Minibinder design against an Ilumatobacter ABM domain protein

The target is an ABM domain-containing protein from Ilumatobacter, and the sequence used may be just one domain of it. The binding site is a largely helical surface with neighbouring strands and loops, mixing hydrophobic and charged side chains.

Target sequence: MTLMLAHEDYVQRGRRNYGQIMLIVAGSIITESGGREPFFNAVQPMVSATREEPGCHEYAFTPDPTDDNRVLLYELWEDQAALDRHFSSAHMADWQEKRKCLAIARASIKKYTISSVADLG

Starting binder, 88 residues: MSRAEELRRALRRLQREARERAEDPEQAERVVRQAEEFIRALDAGELEGVDLDEAIEKALEYGPGEALFQIFMIVNAARYRLRKARER

Modelled complex:
């Protein structure tokens, strides 16, 4: 899979006005022992579909390399309207049903409103 | 008015907002169905362990889809806690 959104995004950074309201959604999910692999297997269809959404610039679940029960989440959204469409999408509804059967002990996910962006690399 | 009645009213408001704001009727109807499922569960006494004050807060603070996602997370956390308590 190609990260074309990240490539396009570099054209927009620095002096770019992200519509004033670009959003990061980020956090972590803690699974029970042995629960991380089933989580990754179950979430892939939702991730694939989400990356195709207009206004989704980044969408990633990744393992924490130092905690076998921890998943890191990073999302970058063009604006609140894009995020609203995501929350009401069919693939999110499907994911929410699958999630009910997974061994997830905790989730700590926050939304951040971006006030400025600077290119560090 | 009870906390359950407040939450029900807030969920109905989210349904109206979803229909008023939606760019896509199918997205609005998903929100409407999701909210209806929570209303049905609330009326059936199936939201045991859920902090209704917190659920109401989320319903008042966020737009429809985001609010329902936040409430979904609260409900799942409560259900997980009850399952773990019973497994002891």
């Amino acid at each position: 899979m190609t990260l074309m959104l990240a490539h396009e995004d570099y054209v927009q950074r620095g002096r770019r006005n992200y519509g004033q309201i670009m959003l990061i959604v980020a956090g972590s999910i803690i699974t029970e022992s042995g629960g991380r692999e089933p989580f990754f297997n179950a979430v892939q269809p939702m991730v694939s579909a989400t990356r195709e959404e207009p206004g989704c610039h980044e969408y990633a679940f990744t393992p924490d390399p130092t905690d076998d029960n921890r998943v890191l989440l990073y999302e970058l959204w063009e604006d609140q309207a894009a995020l609203d469409r995501h929350f009401s999408s069919a693939h999110m509804a499907d994911w929410q049903e699958k999630r009910k059967c997974l061994a997830i002990a905790r989730a700590s996910i926050k939304k951040y409103t971006i006030s400025s962006v600077a290119d560090l690399g | 008015m009870s906390r359950a009645e407040e939450l029900r009213r807030a969920l109905r408001r989210l349904q109206r907002e979803a229909r008023e704001r939606a760019e896509d009727p199918e997205q609005a109807e998903r929100v409407v169905r999701q909210a209806e499922e929570f209303i049905r569960a609330l009326d059936a006494g199936e939201l045991e362990g859920v902090d209704l004050d917190e659920a109401i807060e989320k319903a008042l603070e966020y737009g429809p889809g985001e609010a329902l996602f936040q409430i979904f997370m609260i409900v799942n956390a409560a259900r997980y806690r009850l399952r773990k308590a019973r497994e002891r």

The binder's second and fourth helices face the target's helical stretch from Gln80 to Lys100. All structures and binding changes here come from a computational model evaluating predicted interfaces, not from measurement. Each candidate is built on and compared with the working design, the best so far.

The first candidate carries Q34R in the second helix, where the binder's Gln34 hydrogen-bonds to target Gln96. It scores about level with the start and is not kept. Arginine retains that bond and adds a salt bridge to target Glu97, apparently for no net benefit.

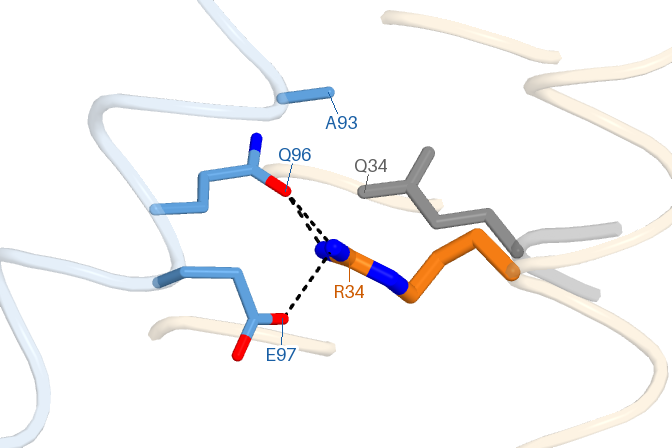
Q34R near target Ala93, Gln96 and Glu97, with the old side chain gray, the new one orange and target residues blue. Dashes in these pictures mark polar contacts in a single prediction; the text goes by what most predictions agree on, which may be fewer bonds.

R21P replaces an arginine in the binder's first helix that has no lasting target contact. The modelled interaction is essentially unchanged, and the working design stays. Proline makes no contact either, and the salt bridge from binder Glu23 to target Arg85 disappears without evident cost.

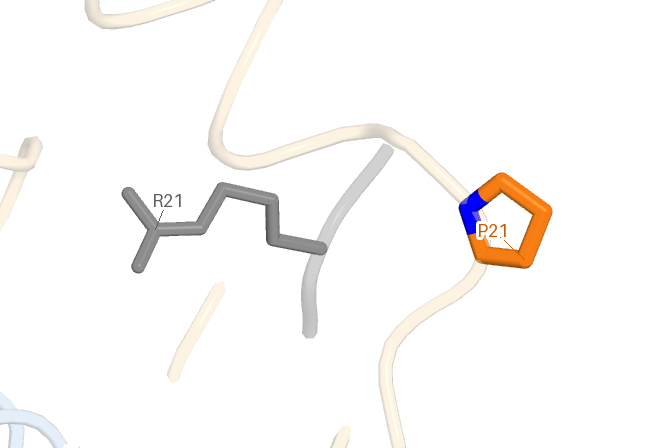
R21P, with the old binder laid onto the new pose and no target residue close enough to draw.

E66D and F69L come together in the fourth helix. Binder Glu66 hydrogen-bonds to target Gln80, pairs with Lys111 and lies against Phe87, while binder Phe69 rests on target Phe87 and Met92. The candidate scores far below the working design, and the model cannot place it reliably. Both shorter side chains may fall short of their partners, but their effects cannot be separated.

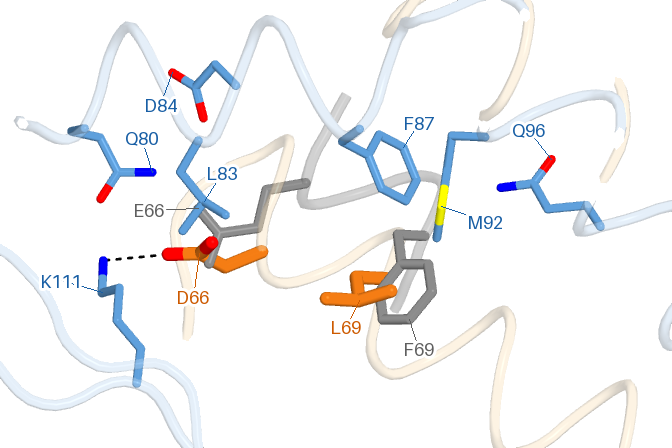
E66D and F69L with target Gln80, Asp84, Phe87, Met92 and Lys111.

Q34M swaps the amide bonded to target Gln96 for a nonpolar side chain. The modelled interaction gets much weaker. Methionine only brushes target Phe87 and Gln96, and the Glu23 salt bridge is also lost. The missing hydrogen bond at position 34 probably contributes.

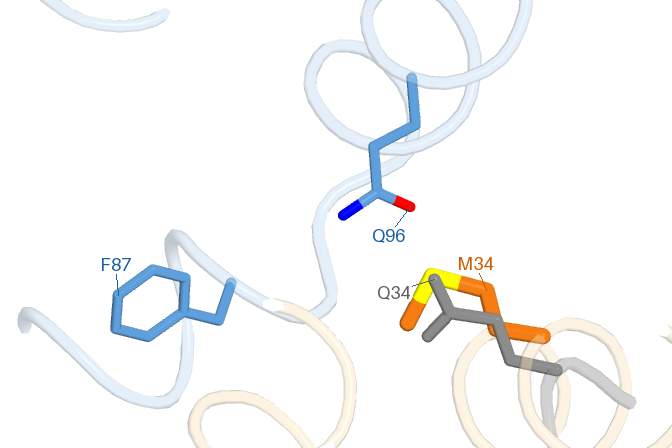
Q34M with target Phe87 and Gln96.

The next candidate combines Y62F, at a loop tyrosine grazing target Lys111, with F69L, at the ring against target Phe87 and Met92. It scores far below the working design. Binder Phe62 still grazes the lysine, but Leu69 keeps only Phe87. Reduced hydrophobic packing is a plausible cause, though the lost tyrosine hydroxyl may also matter.

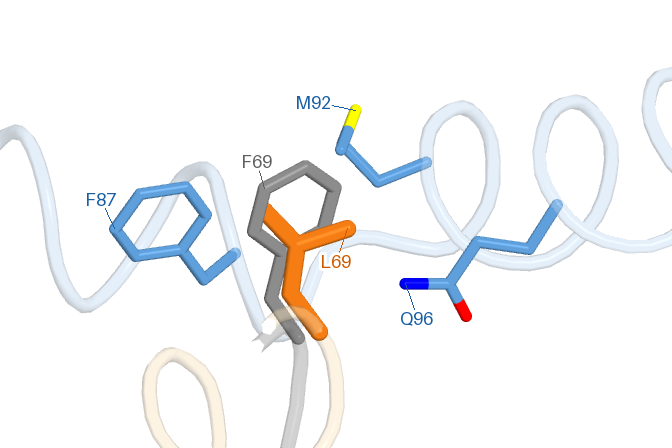
F69L with target Phe87, Met92 and Gln96.

Y62I alone changes that same tyrosine at the edge of target Lys111. The modelled interaction gets weaker. Isoleucine has no persistent target contact, but losing so faint a touch hardly explains the decline.

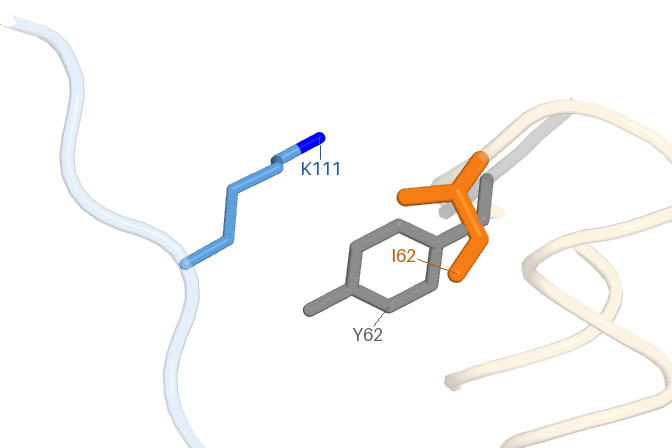
Y62I with target Lys111.

Q34I and M73Q replace the binder's link to target Gln96 and a methionine lying against target Arg99. The pair scores below the working design. Binder Ile34 just reaches target Ala93, while Gln73 hydrogen-bonds to Arg99. The result echoes Q34M, although the polar residue at 73 could share responsibility.

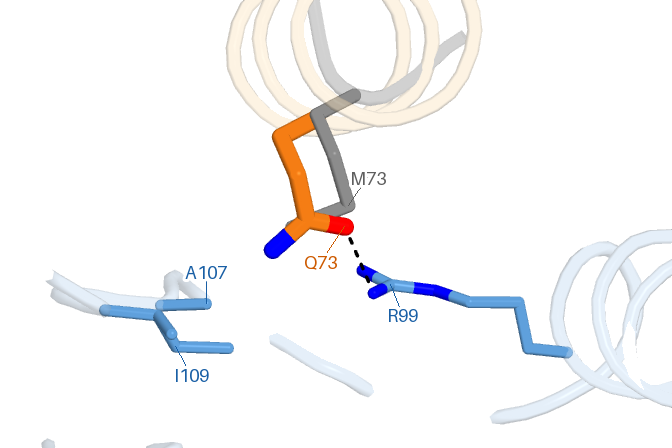
M73Q with target Arg99, Ala107 and Ile109.

Y80S acts further along the fourth helix, where binder Tyr80 hydrogen-bonds to target Glu32 and packs against it, Ile104 and Ala105. A much weaker modelled interaction follows. Serine bonds to both Glu32 and the Ile104 backbone, yet the packing is gone. The ring's buried surface seems worth more than an extra hydrogen bond.

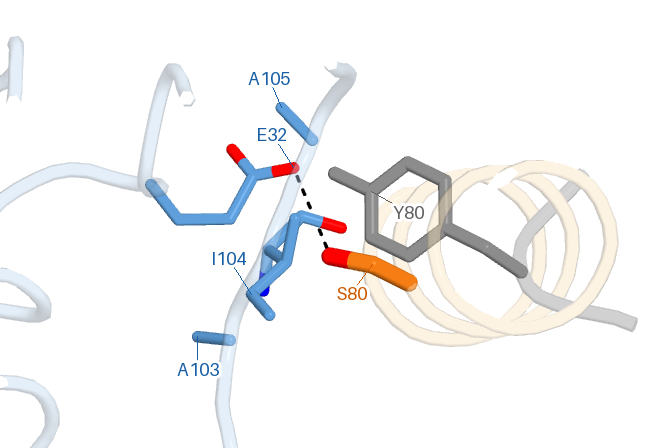
Y80S with target Glu32, Ala103, Ile104 and Ala105.

G65A, at a fourth-helix glycine that skims target Phe87, is paired with F69L, at the ring on target Phe87 and Met92. This candidate scores below the working design, which is still the starting binder. Alanine settles against Phe87 and leucine reaches both old partners, so the contacts alone do not explain the loss.

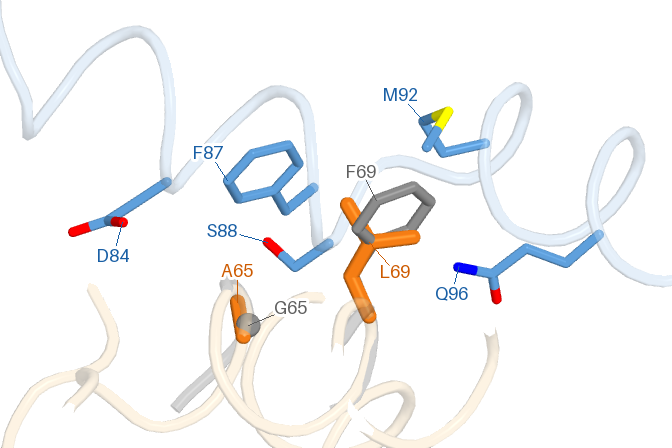
G65A and F69L with target Asp84, Phe87, Ser88, Met92 and Gln96.

G65A now appears alone, at the same glycine beside target Phe87. It scores above the working design and replaces it. The methyl group lightly touches target Asp84, Phe87 and Ser88, and may fill a small gap while steadying the helix. The comparison also implicates F69L in the previous loss, suggesting that leucine is a poor substitute for a flat aromatic ring.

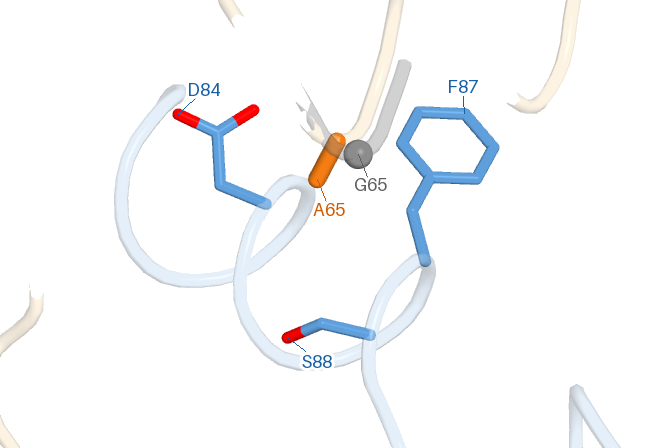
G65A with target Asp84, Phe87 and Ser88.

Q34R returns, now alongside Ala65, again replacing the glutamine bonded to target Gln96. The candidate scores far below the working design. No trustworthy pose emerges, so contacts cannot explain the contrast with the earlier neutral result. A mutation tolerated in one background may not be in another.

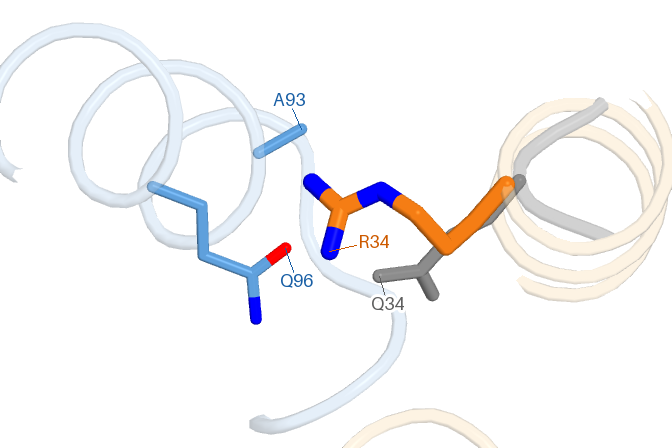
Q34R, with the variant laid onto the earlier design's pose near target Ala93 and Gln96.

E23R reverses the charge of the binder loop residue paired with target Arg85. The modelled interaction gets far weaker, and the binder's placement is uncertain. Since R21P shed this salt bridge harmlessly, repulsion between two arginines is a likelier cause than the missing bridge alone.

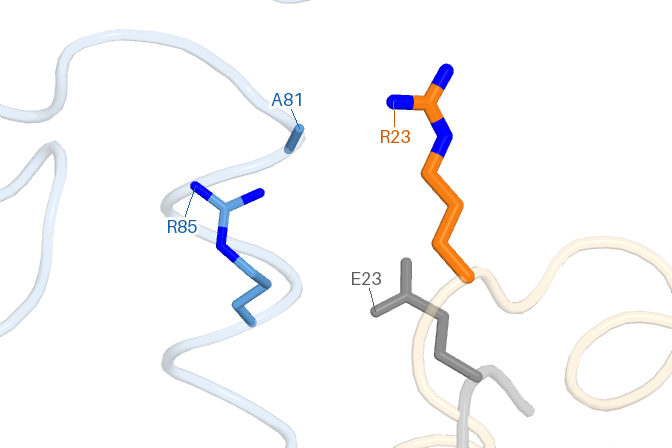
E23R with target Ala81 and Arg85.

F72S and N76E alter adjacent turns of the fourth helix. Binder Phe72 lies against target Gln96 and Arg99, and Asn76 lightly touches Arg99 and Lys100. The modelled interaction gets stronger, and this becomes the working design. Ser72 hydrogen-bonds to target Arg99 and Glu76 forms a salt bridge with it, while binder Met73 loosens from it. The arginine appears to prefer polar partners here, though this candidate cannot apportion the credit.

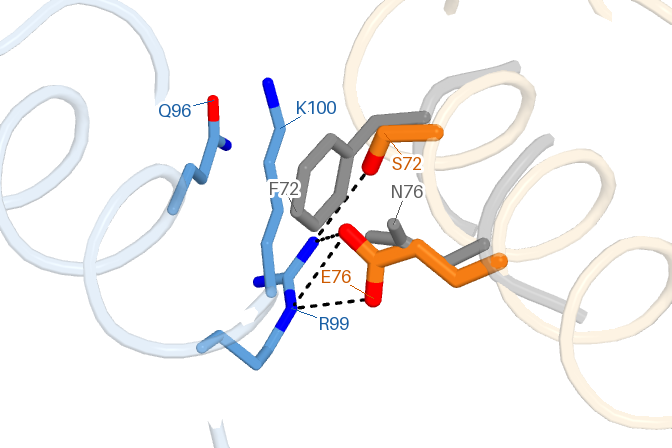
F72S and N76E with target Gln96, Arg99 and Lys100.

F69Y adds a hydroxyl to the binder ring on target Phe87 and Met92. It scores about the same and is not adopted. Tyrosine keeps both contacts, suggesting that the ring matters and the hydroxyl adds little.

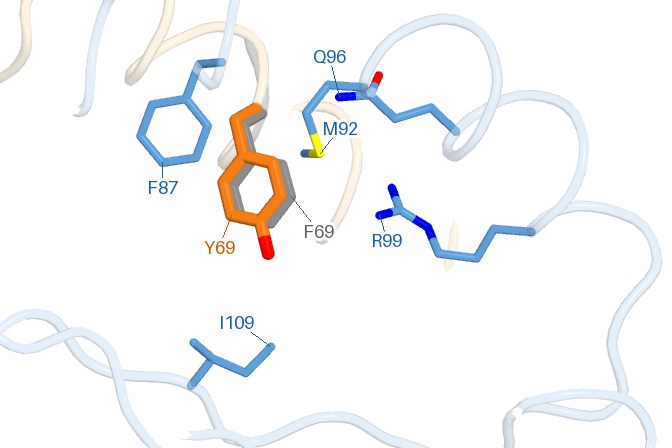
F69Y with target Phe87, Met92, Gln96, Arg99 and Ile109.

M73W enlarges a methionine that now only grazes target Arg99 and Ala107. The candidate scores above the working design and takes its place. Tryptophan packs against target Ile29, Arg99, Ile104, Ala107 and Ile109, and binder Arg83 gains a salt bridge to target Glu32. The broad indole probably fills a hydrophobic patch along the strands that methionine left mostly open.

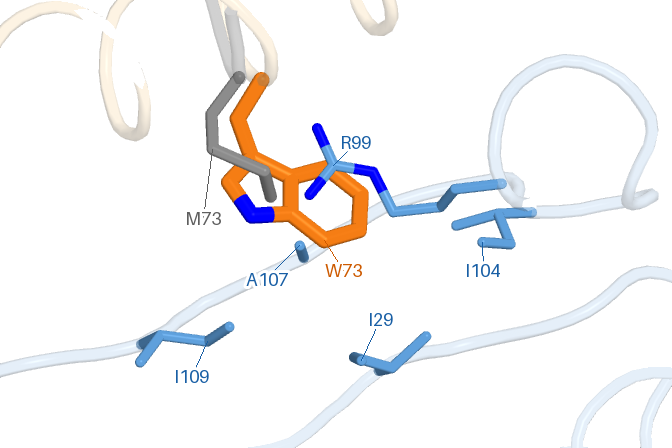
M73W with target Ile29, Arg99, Ile104, Ala107 and Ile109.

S72F restores the original phenylalanine in place of the serine bonded to target Arg99. The modelled interaction gets much weaker. The ring lies against target Gln96, Arg99 and Lys100, but binder Glu76 loses its salt bridge, Trp73 leaves target Ile29, and Ala65 loosens from target Ser88. Bulk at 72 seems to crowd its neighbours, so serine earns its place, at least beside Trp73 and Glu76.

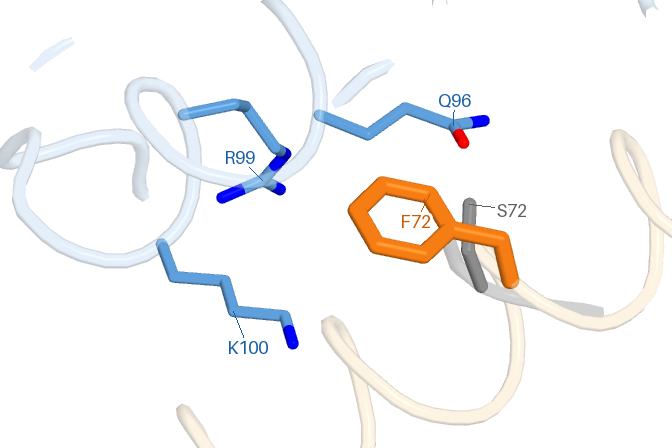
S72F with target Gln96, Arg99 and Lys100.

F69W and R83N change the ring on target Phe87 and Met92 and the arginine paired with target Glu32. The candidate scores level with the working design and is not kept. Binder Trp69 extends its contacts to target Trp95, Gln96 and Arg99, while Asn83 loses touch with the target and the Glu23 bridge disappears. Gains and losses may cancel, or each may be minor.

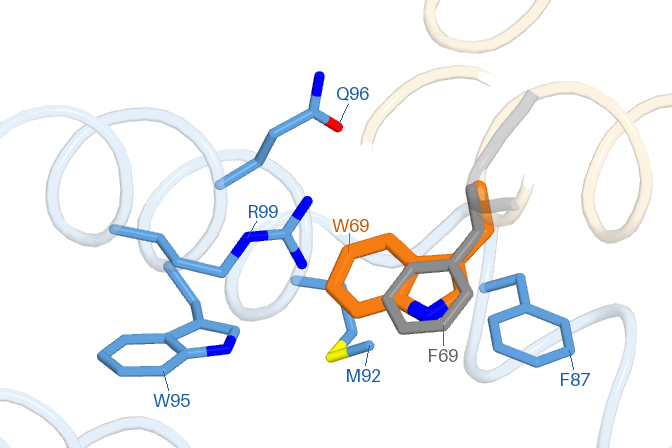
F69W with target Phe87, Met92, Trp95, Gln96 and Arg99.

The best design overall carries G65A, F72S, M73W and N76E. It scores far above the start, and its interface is predicted with confidence.

Final sequence: MSRAEELRRALRRLQREARERAEDPEQAERVVRQAEEFIRALDAGELEGVDLDEAIEKALEYGPAEALFQISWIVEAARYRLRKARER

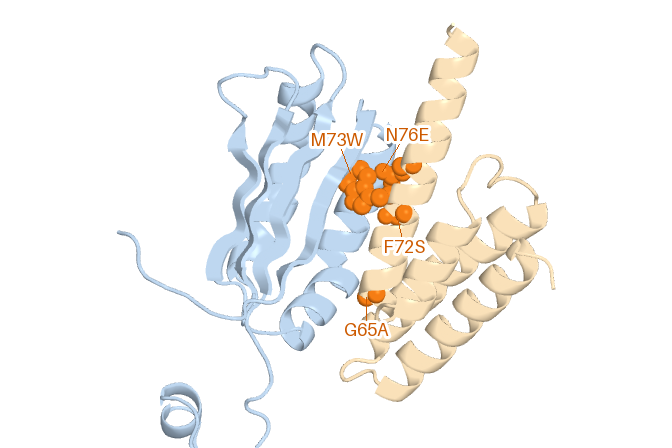
The whole final complex, with the target pale blue, the binder pale orange and side chains that differ from the start as orange spheres.

The predictions favor a binder whose fourth helix carries the interface. They call for alanine at 65 and an aromatic ring at 69 against target Phe87, tryptophan at 73 on the target's hydrophobic strands, and tyrosine at 80 over target Ile104 and Ala105. Target Arg99 is best served by a small serine at 72 together with glutamate at 76. Binder Gln34 and Tyr62 are worth retaining, as is Glu66 opposite target Gln80 and Lys111, though it was never changed alone. The predictions disfavor leucine at 69, a bulky ring at 72, serine at 80, nonpolar residues or arginine at 34, and a positive charge at 23 facing target Arg85.